The target, tail completion protein gp17 from Bacillus: MSLDAASEIASKLKLDKELNTLVEGGIHRGIASDSTKYPRIIFLELKNAEDNFYDNESQGSEVRYQFSVFCNSATVSKEKHIVKALNKCIKELGYVRYDSQDLPEIEEKIYHKALRYRKSFFN

The starting design, an 86-residue minibinder: SEIEEFKRRLEKVEKEQKELFEKMDKEPVSDEMKEEYIEVQREVYTLSDDVALALARNPNDPELKRLREELQKLEIKLVKKAIEQQ

Structure prediction before any mutation:
């Protein structure tokens, strides 16, 4: 289950009509080199259960993902709606959001909201 | 210590990001460079996440605050580089 989390996330997001209507630049795993449209979402895995070793006896398996929502000046008004739609999709997969950061690139006027989600499970 | 390991990881990823961006500035971006970008991005974001969790446990640690600020600079540079390649 956790070993194929990226496929599960990608499938969930691809099927959501509201989110795909809002995100004209699409939803990609990692950077999409040929995309020039906004808004867009990029996601990537931050941690999987197989990498958790901190205290010798892991108390559970954990998967963590970051979703980055990118908007330009013309589309930043949609950001809150996109975040809400994304949150609904990811929460339905059993994830909980635990962090949010605004990381705008000021010169290019690109608005970046980084959202971090985690899901715990037992083997 | 955990902070010393974070500093080591920061130094490593700063070097990797700089070297990659210099290469991307000198020649057309190849598929290999795109994969390198994704790997650097993952390393920066993962370290940023680990530092943020450590900071939540010890919010007044000045070294953790400094590490978070340095990582935010790297995160912003990743975005700027991606825009330049559009």
């Amino acid at each position: 289950m956790s070993l194929d989390a990226a496929s599960e996330i990608a499938s969930k997001l691809k099927l959501d009509k509201e989110l795909n209507t809002l995100v004209e630049g699409g939803i990609h795993r990692g950077i999409a080199s040929d995309s020039t449209k906004y808004p867009r979402i990029i996601f990537l895995e931050l941690k999987n259960a197989e990498d958790n070793f901190y205290d010798n006896e892991s108390q559970g398996s954990e998967v963590r993902y970051q979703f980055s929502v990118f908007c330009n000046s013309a589309t930043v008004s949609k950001e809150k709606h996109i975040v809400k739609a994304l949150n609904k999709c990811i929460k339905e997969l059993g994830y909980v959001r635990y962090d949010s950061q605004d990381l705008p690139e000021i010169e290019e006027k690109i608005y970046h909201k980084a959202l971090r989600y985690r899901k715990s499970f037992f083997n | 210590s955990e902070i010393e390991e974070f500093k080591r990881r920061l130094e490593k990823v700063e070097k990797e990001q700089k070297e990659l961006f210099e290469k991307m500035d000198k020649e057309p971006v190849s598929d290999e460079m795109k994969e390198e970008y994704i790997e650097v991005q993952r390393e920066v974001y993962t370290l940023s996440d680990d530092v943020a969790l450590a900071l939540a446990r010890n919010p007044n640690d000045p070294e953790l605050k400094r590490l978070r600020e340095e990582l935010q600079k790297l995160e912003i540079k990743l975005v700027k580089k991606a825009i330049e390649q559009q």

The site on the target is a face of β-strands with its flanking loops. The strands present hydrophobic L44, L46, F70 and Y98 among polar and charged residues such as R64, Q66, D99, Q101, H112 and R116. One loop brings in G30 and I31, and another carries L103, I110 and the acidic E105, E107 and E108. The binder lays its second and third helices across this surface.

All structures and binding effects here are computed estimates, and none has been tested by experiment. Each variant is built on the reference, the best design so far, and compared with it.

The first variant combines Y45F and V79A. Binder Y45, on helix 2, rests against target L44 and Q66, while V79, on helix 3, meets target F70 and H112. After these mutations, the binder is predicted to lose affinity. F45 keeps the tyrosine's partners and adds L46, but A79 no longer reaches H112, and the salt bridge from binder D50 to target R64 disappears. The smaller alanine may leave a gap, though the two effects cannot be separated.

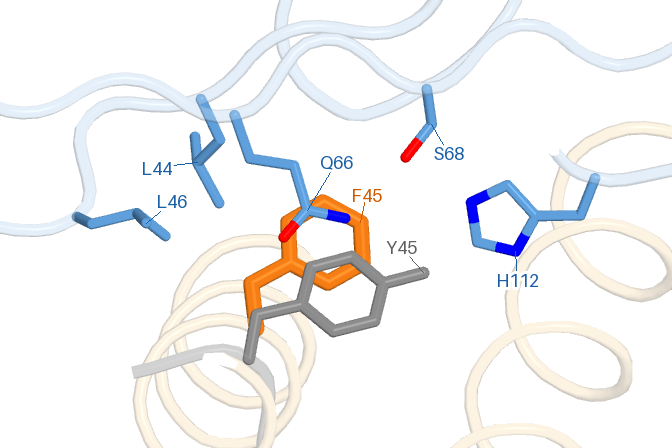
Y45F beside target L44, L46 and Q66, with the old side chain in gray, the new one in orange and target residues in blue. Here and below, any dashes link polar atoms that lie close in one sampled model; a bond that most other predictions lack is treated as absent in the text.

Next come E2K and K80N. Binder E2, on helix 1, has no steady target contact, whereas K80, on helix 3, lies against target E105 and forms a salt bridge with E107. Together the mutations weaken predicted binding. K2 also stays out of the interface, N80 only grazes target E108 and I110, and the pose shifts. Losing a positive charge beside the acidic loop is the likelier cause.

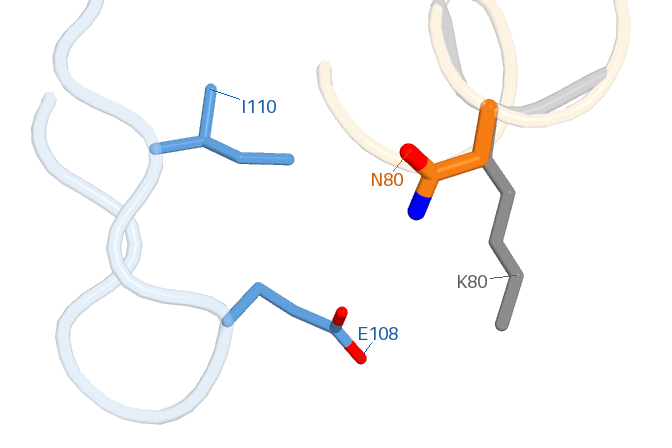
K80N near target E108 and I110, with the old binder laid onto the new pose.

K80F alone replaces the same lysine, the partner of target E105 and E107, with an aromatic ring. When it is introduced into the reference, modeled binding declines. F80 leans on target E108 instead, and binder I83 loses its contact there. A ring offers surface but cannot pair with a carboxylate as lysine does, which suggests that the charge matters.

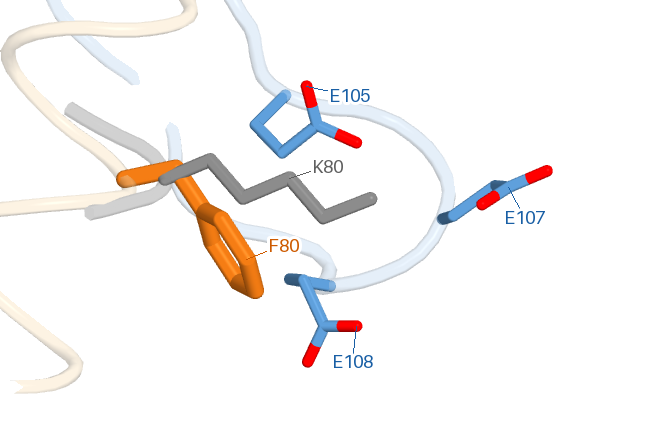
K80F among target E105, E107 and E108.

The next change is Y45I, at the binder tyrosine that covers target L44 and Q66. The predicted outcome is essentially no change, and the reference stays. I45 touches target L46 and R116 instead, binder I38 moves from target I31 to L44, and binder S48 loses its hydrogen bond to R116. The gains and losses seem to cancel, so the aromatic ring looks dispensable.

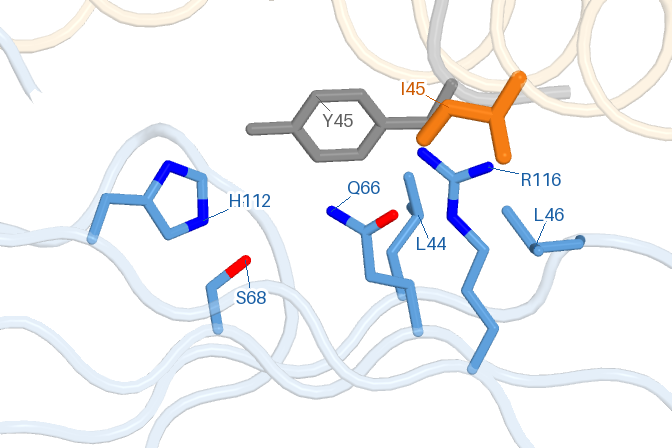
Y45I with target L44, L46, Q66 and R116.

S48D and A52F sit one turn apart on helix 2. Binder S48 hydrogen-bonds to target R116, and A52 only brushes D99 and R116. After this pair, the binder is expected to gain affinity, and the variant becomes the reference. D48 forms a salt bridge with R116 and a hydrogen bond with target Q101, while F52 settles against target Y98 and D99. Charge pairing and extra buried surface could both contribute, apparently outweighing the closeness of D48 to the like-charged D99.

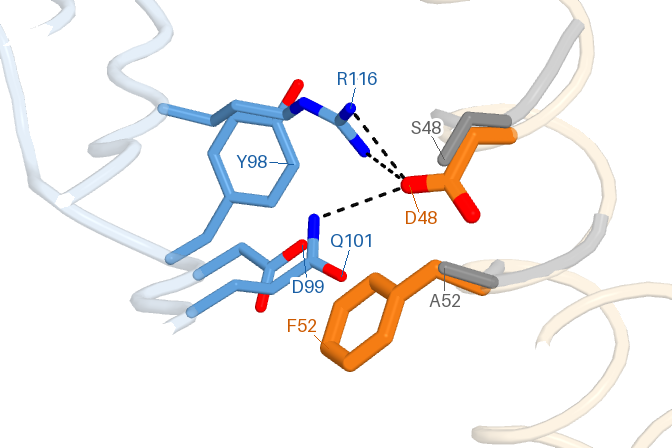
S48D and A52F facing target Y98, D99, Q101 and R116.

I83V removes one methyl group near the end of helix 3, where the isoleucine contacts target E108 and I110. It strengthens predicted binding and is carried forward. V83 keeps both partners, and binder V79 now reaches I110 too, although binder R42 loses touch with target L44. The shorter side chain may let the helix sit more snugly against the loop.

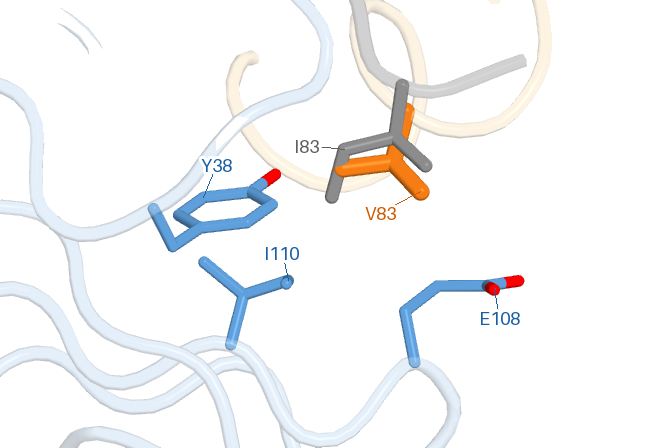
I83V beside target Y38, E108 and I110.

Q41M and Q72Y replace a glutamine on each contacting helix. Binder Q41 lies on target L44, and Q72 hydrogen-bonds to target Q101 while touching L103. When both enter the reference, computed binding declines sharply. M41 keeps L44 and adds target I31. Y72 keeps L103, but Q101 loses its hydrogen bonds to both this position and binder D48. Disruption around Q101 is a plausible cause, though the methionine may share the blame.

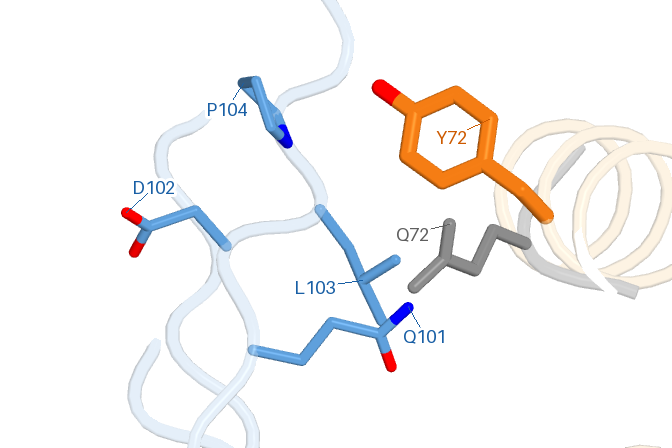
Q72Y next to target Q101 and L103.

Two changes are then made to helix 3, R68E and I76L. Binder R68 forms a salt bridge with target D99 and a hydrogen bond with Q101, despite lying near R116, and I76 contacts target L103 and E105. The predicted outcome is a steep decline. The complex cannot be modeled with confidence, so there are no new contacts to read. A glutamate would put more negative charge near target D99 and binder D48, but the leucine's part is unknown.

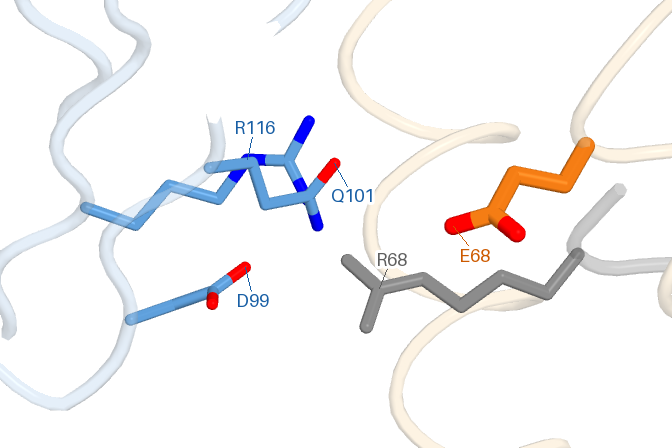
R68E with target D99, Q101 and R116.

D49Y alters the middle of helix 2. The aspartate bridges target R64 and R116, hydrogen-bonds to Y98 and lies against L46. After this mutation, the binder is predicted to lose much of its affinity, and no reliable pose emerges. A compact carboxylate is well suited to sitting between two arginines, and tyrosine probably fails both to pair with them and to fit.

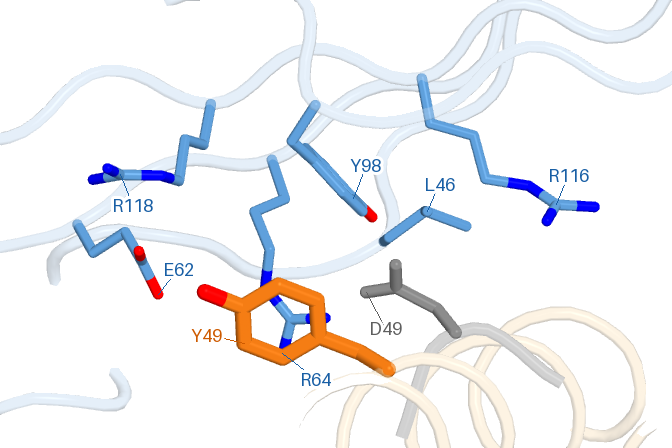
D49Y with target L46, R64, Y98 and R116.

R68Y and Q72L together replace the binder arginine that pairs with target D99 and Q101 and the glutamine that meets Q101 and L103. They greatly weaken predicted binding, leaving the binder's placement uncertain. Neither new side chain is charged, and leucine cannot hydrogen-bond, so the polar network around D99 and Q101 presumably suffers. This variant alone cannot apportion the loss.

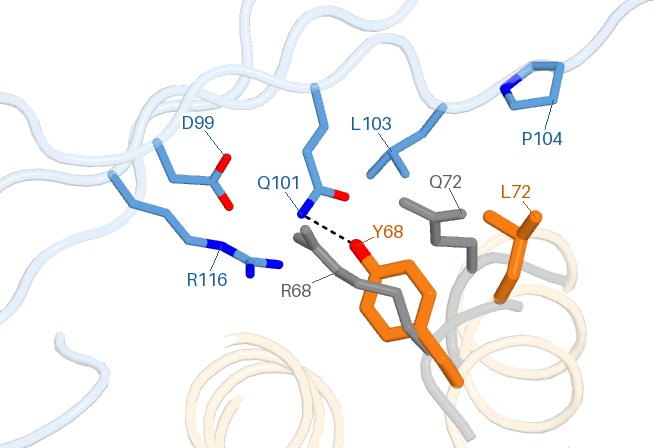
R68Y and Q72L with target D99, Q101, L103 and R116.

Q41W and V83Y put aromatic rings in place of binder Q41, which touches target L44, and V83, which touches E108 and I110. When they are introduced, modeled binding falls steeply. W41 trades L44 for target I31, Y83 keeps the valine's partners, and binder I38 loses target G30. These modest changes do not explain so large a drop, although crowding by either ring is possible.

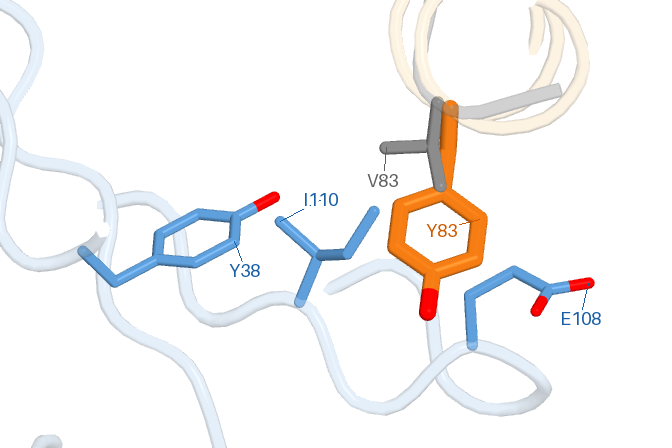
V83Y beside target Y38, E108 and I110.

Another change is made at the binder tyrosine over target L44 and Q66, this time Y45L. Predicted binding comes out about the same, so the tyrosine stays. L45 keeps Q66 and exchanges L44 for L46, while binder D48 loses its hydrogen bond to target Q101. As with isoleucine, a sizable aliphatic group seems to cover this patch adequately.

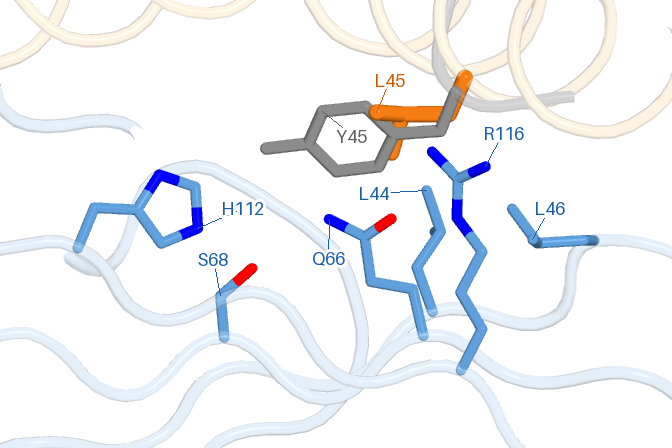
Y45L with target L44, L46 and Q66.

K80A comes paired with Q86V. Binder K80 has its contacts with target E105 and E107, and the C-terminal Q86 rests on target T36. After both mutations, the binder shows a loss in predicted affinity. V86 stays on T36 and A80 still touches E105, but the E107 salt bridge is gone, as is the hydrogen bond from binder R68 to target Q101. The valine's effect is not isolated, but the result fits a need for positive charge at 80.

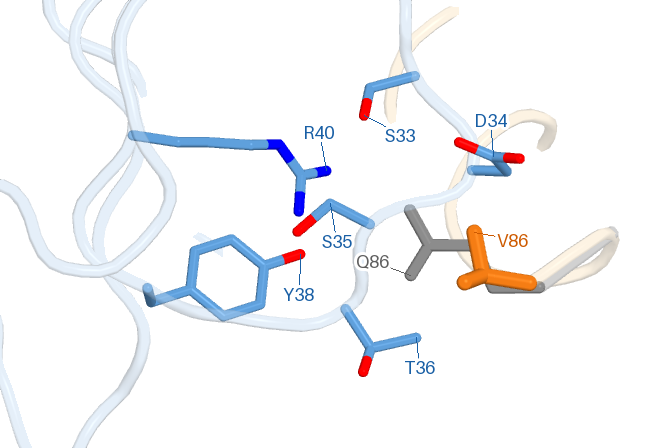
Q86V near target S35, T36 and Y38.

D49Q and Q86N change the binder aspartate held between target R64 and R116 and the terminal glutamine on target T36. The pair severely weakens computed binding, and the model offers no trustworthy arrangement. Glutamine is polar and much smaller than tyrosine, yet equally uncharged. Taken with D49Y, this points to the negative charge at 49, though N86 may contribute.

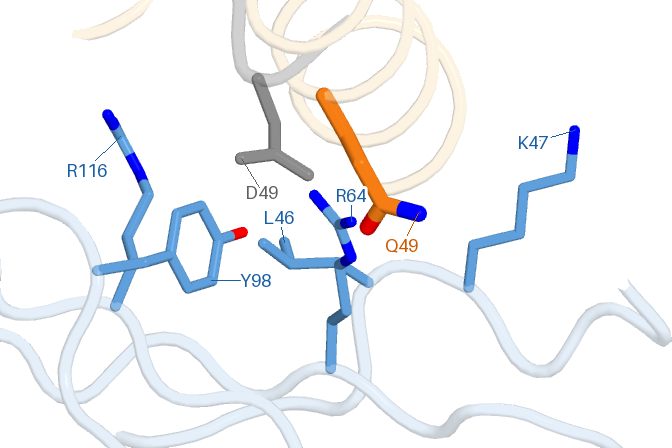
D49Q with target L46, R64, Y98 and R116.

E84L and Q86L both make the binder's C-terminal end more hydrophobic. E84 lies close to the like-charged target E108, and Q86 is on target T36. When they are introduced, predicted binding improves, and this variant becomes the reference. L84 scarcely contacts E108, while L86 moves onto target I31. Binder K34 also reaches I31, and Q41 hydrogen-bonds to the backbone of target G30, although binder R68 loses its bond to target Q101. Relief of repulsion and fuller burial of I31 are both reasonable explanations.

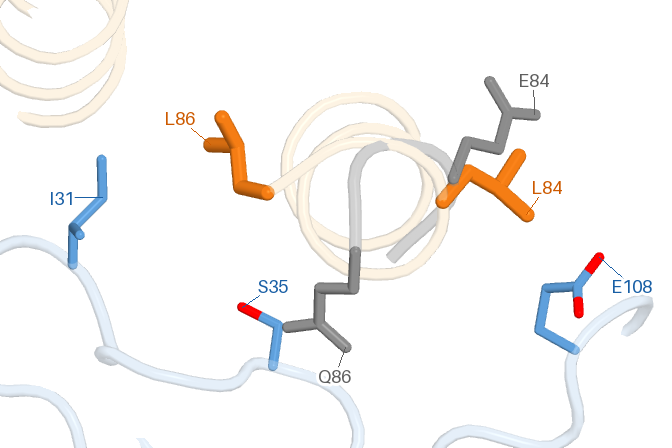
Q86L and E84L with target I31, S35 and E108, the old binder laid onto the new pose.

Q72L is now made alone, removing the binder amide that hydrogen-bonds to target Q101 beside L103. The expected outcome for binding is a decline. L72 still touches L103, but binder E75 and I76 no longer do, and binder R68 regains its bond to Q101 without making up the loss. Both leucine and tyrosine lose the hydrogen bond at 72, so the glutamine seems to supply something that nonpolar contact cannot replace.

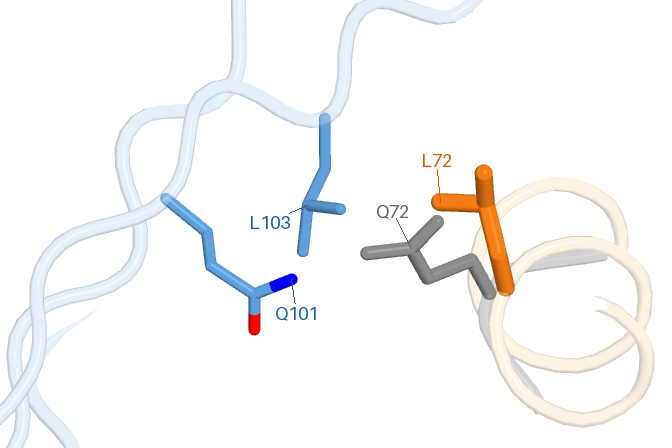
Q72L beside target Q101 and L103.

D50R and L84Y follow. Binder D50 forms a salt bridge with target R64, and L84 sits at the fringe of target E108. After these mutations, modeled affinity is lower than the reference's. Y84 gains a hydrogen bond to E108, but R50 finds no steady partner, and binder T46 loses its hydrogen bond to the backbone of target L46. Reversing the charge beside R64 probably costs more than the tyrosine offers.

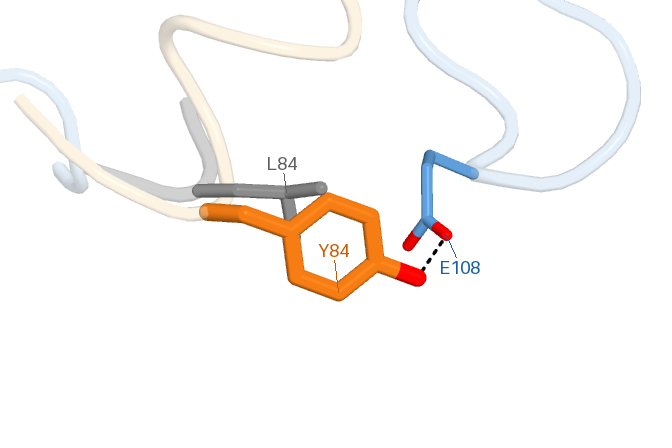
L84Y next to target E108.

In T46S with K80E, the old binder threonine bonds to the backbone of target L46, and the lysine lies along target E105 and E108 while pairing with E107. The combination weakens predicted binding. S46 preserves the backbone hydrogen bond, whereas E80 faces all three glutamates with a charge like their own. Repulsion is the natural reading, in keeping with the other replacements of K80.

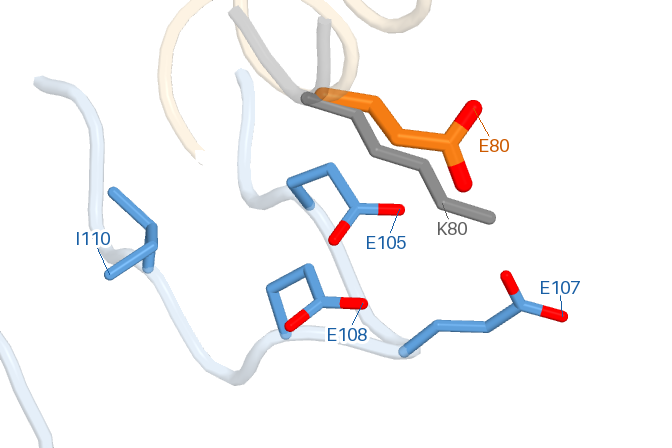
K80E among target E105, E107 and E108.

K34E and V83L act at the two flanking loops, where binder K34 touches target I31 and V83 touches I110. When they are added to the reference, computed binding declines. E34 has no steady contact, and binder I38 loses target G30. L83 spreads over target E105, E108 and I110, but binder I76 comes away from L103. Either mutation could be responsible, though the result is consistent with limited room at 83.

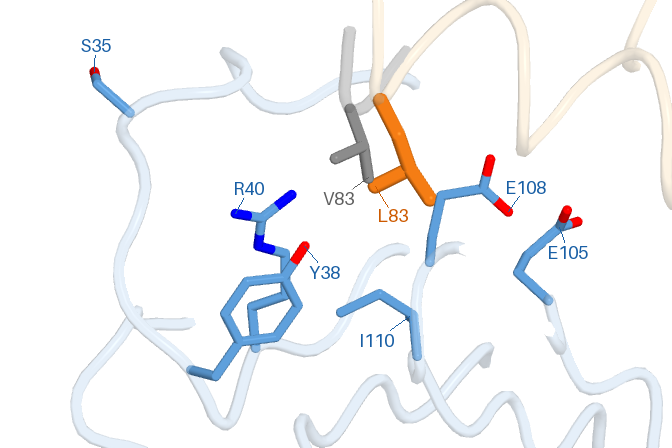
V83L with target E105, E108 and I110.

The best design overall carries S48D, A52F, I83V, E84L and Q86L. It has a confidently modeled interface and is predicted to bind far better than the start.

Its sequence: SEIEEFKRRLEKVEKEQKELFEKMDKEPVSDEMKEEYIEVQREVYTLDDDVFLALARNPNDPELKRLREELQKLEIKLVKKAVLQL

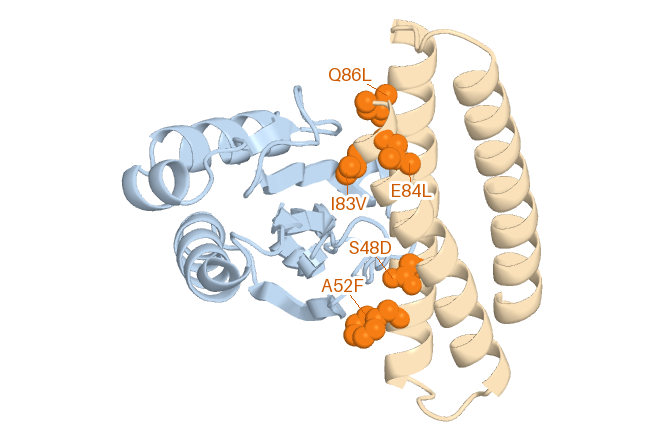
The final complex, with the target in pale blue, the binder in pale orange and the side chains that differ from the start as orange spheres.

The predictions favor a binder that complements this target's charges locally. On helix 2, D49 between target R64 and R116 appears central, supported by aspartates at 48 and 50. On helix 3, they favor arginine at 68 for target D99, glutamine at 72 for Q101, and lysine at 80 for the acidic loop. Around these, they favor hydrophobic side chains of suitable size: tyrosine, leucine or isoleucine at 45 over the strands, and valines at 79 and 83 against target F70 and I110. Phenylalanine at 52 and leucines at 84 and 86, the last covering target I31, are also favored, though each is supported only as part of a pair. The models argue against removing the charge at 49 or 80, trading the polar residues at 68 and 72 for hydrophobic ones, and placing acids beside the target's glutamate-rich loop. Less certainly, they also disfavor bulky side chains at 41 and 83.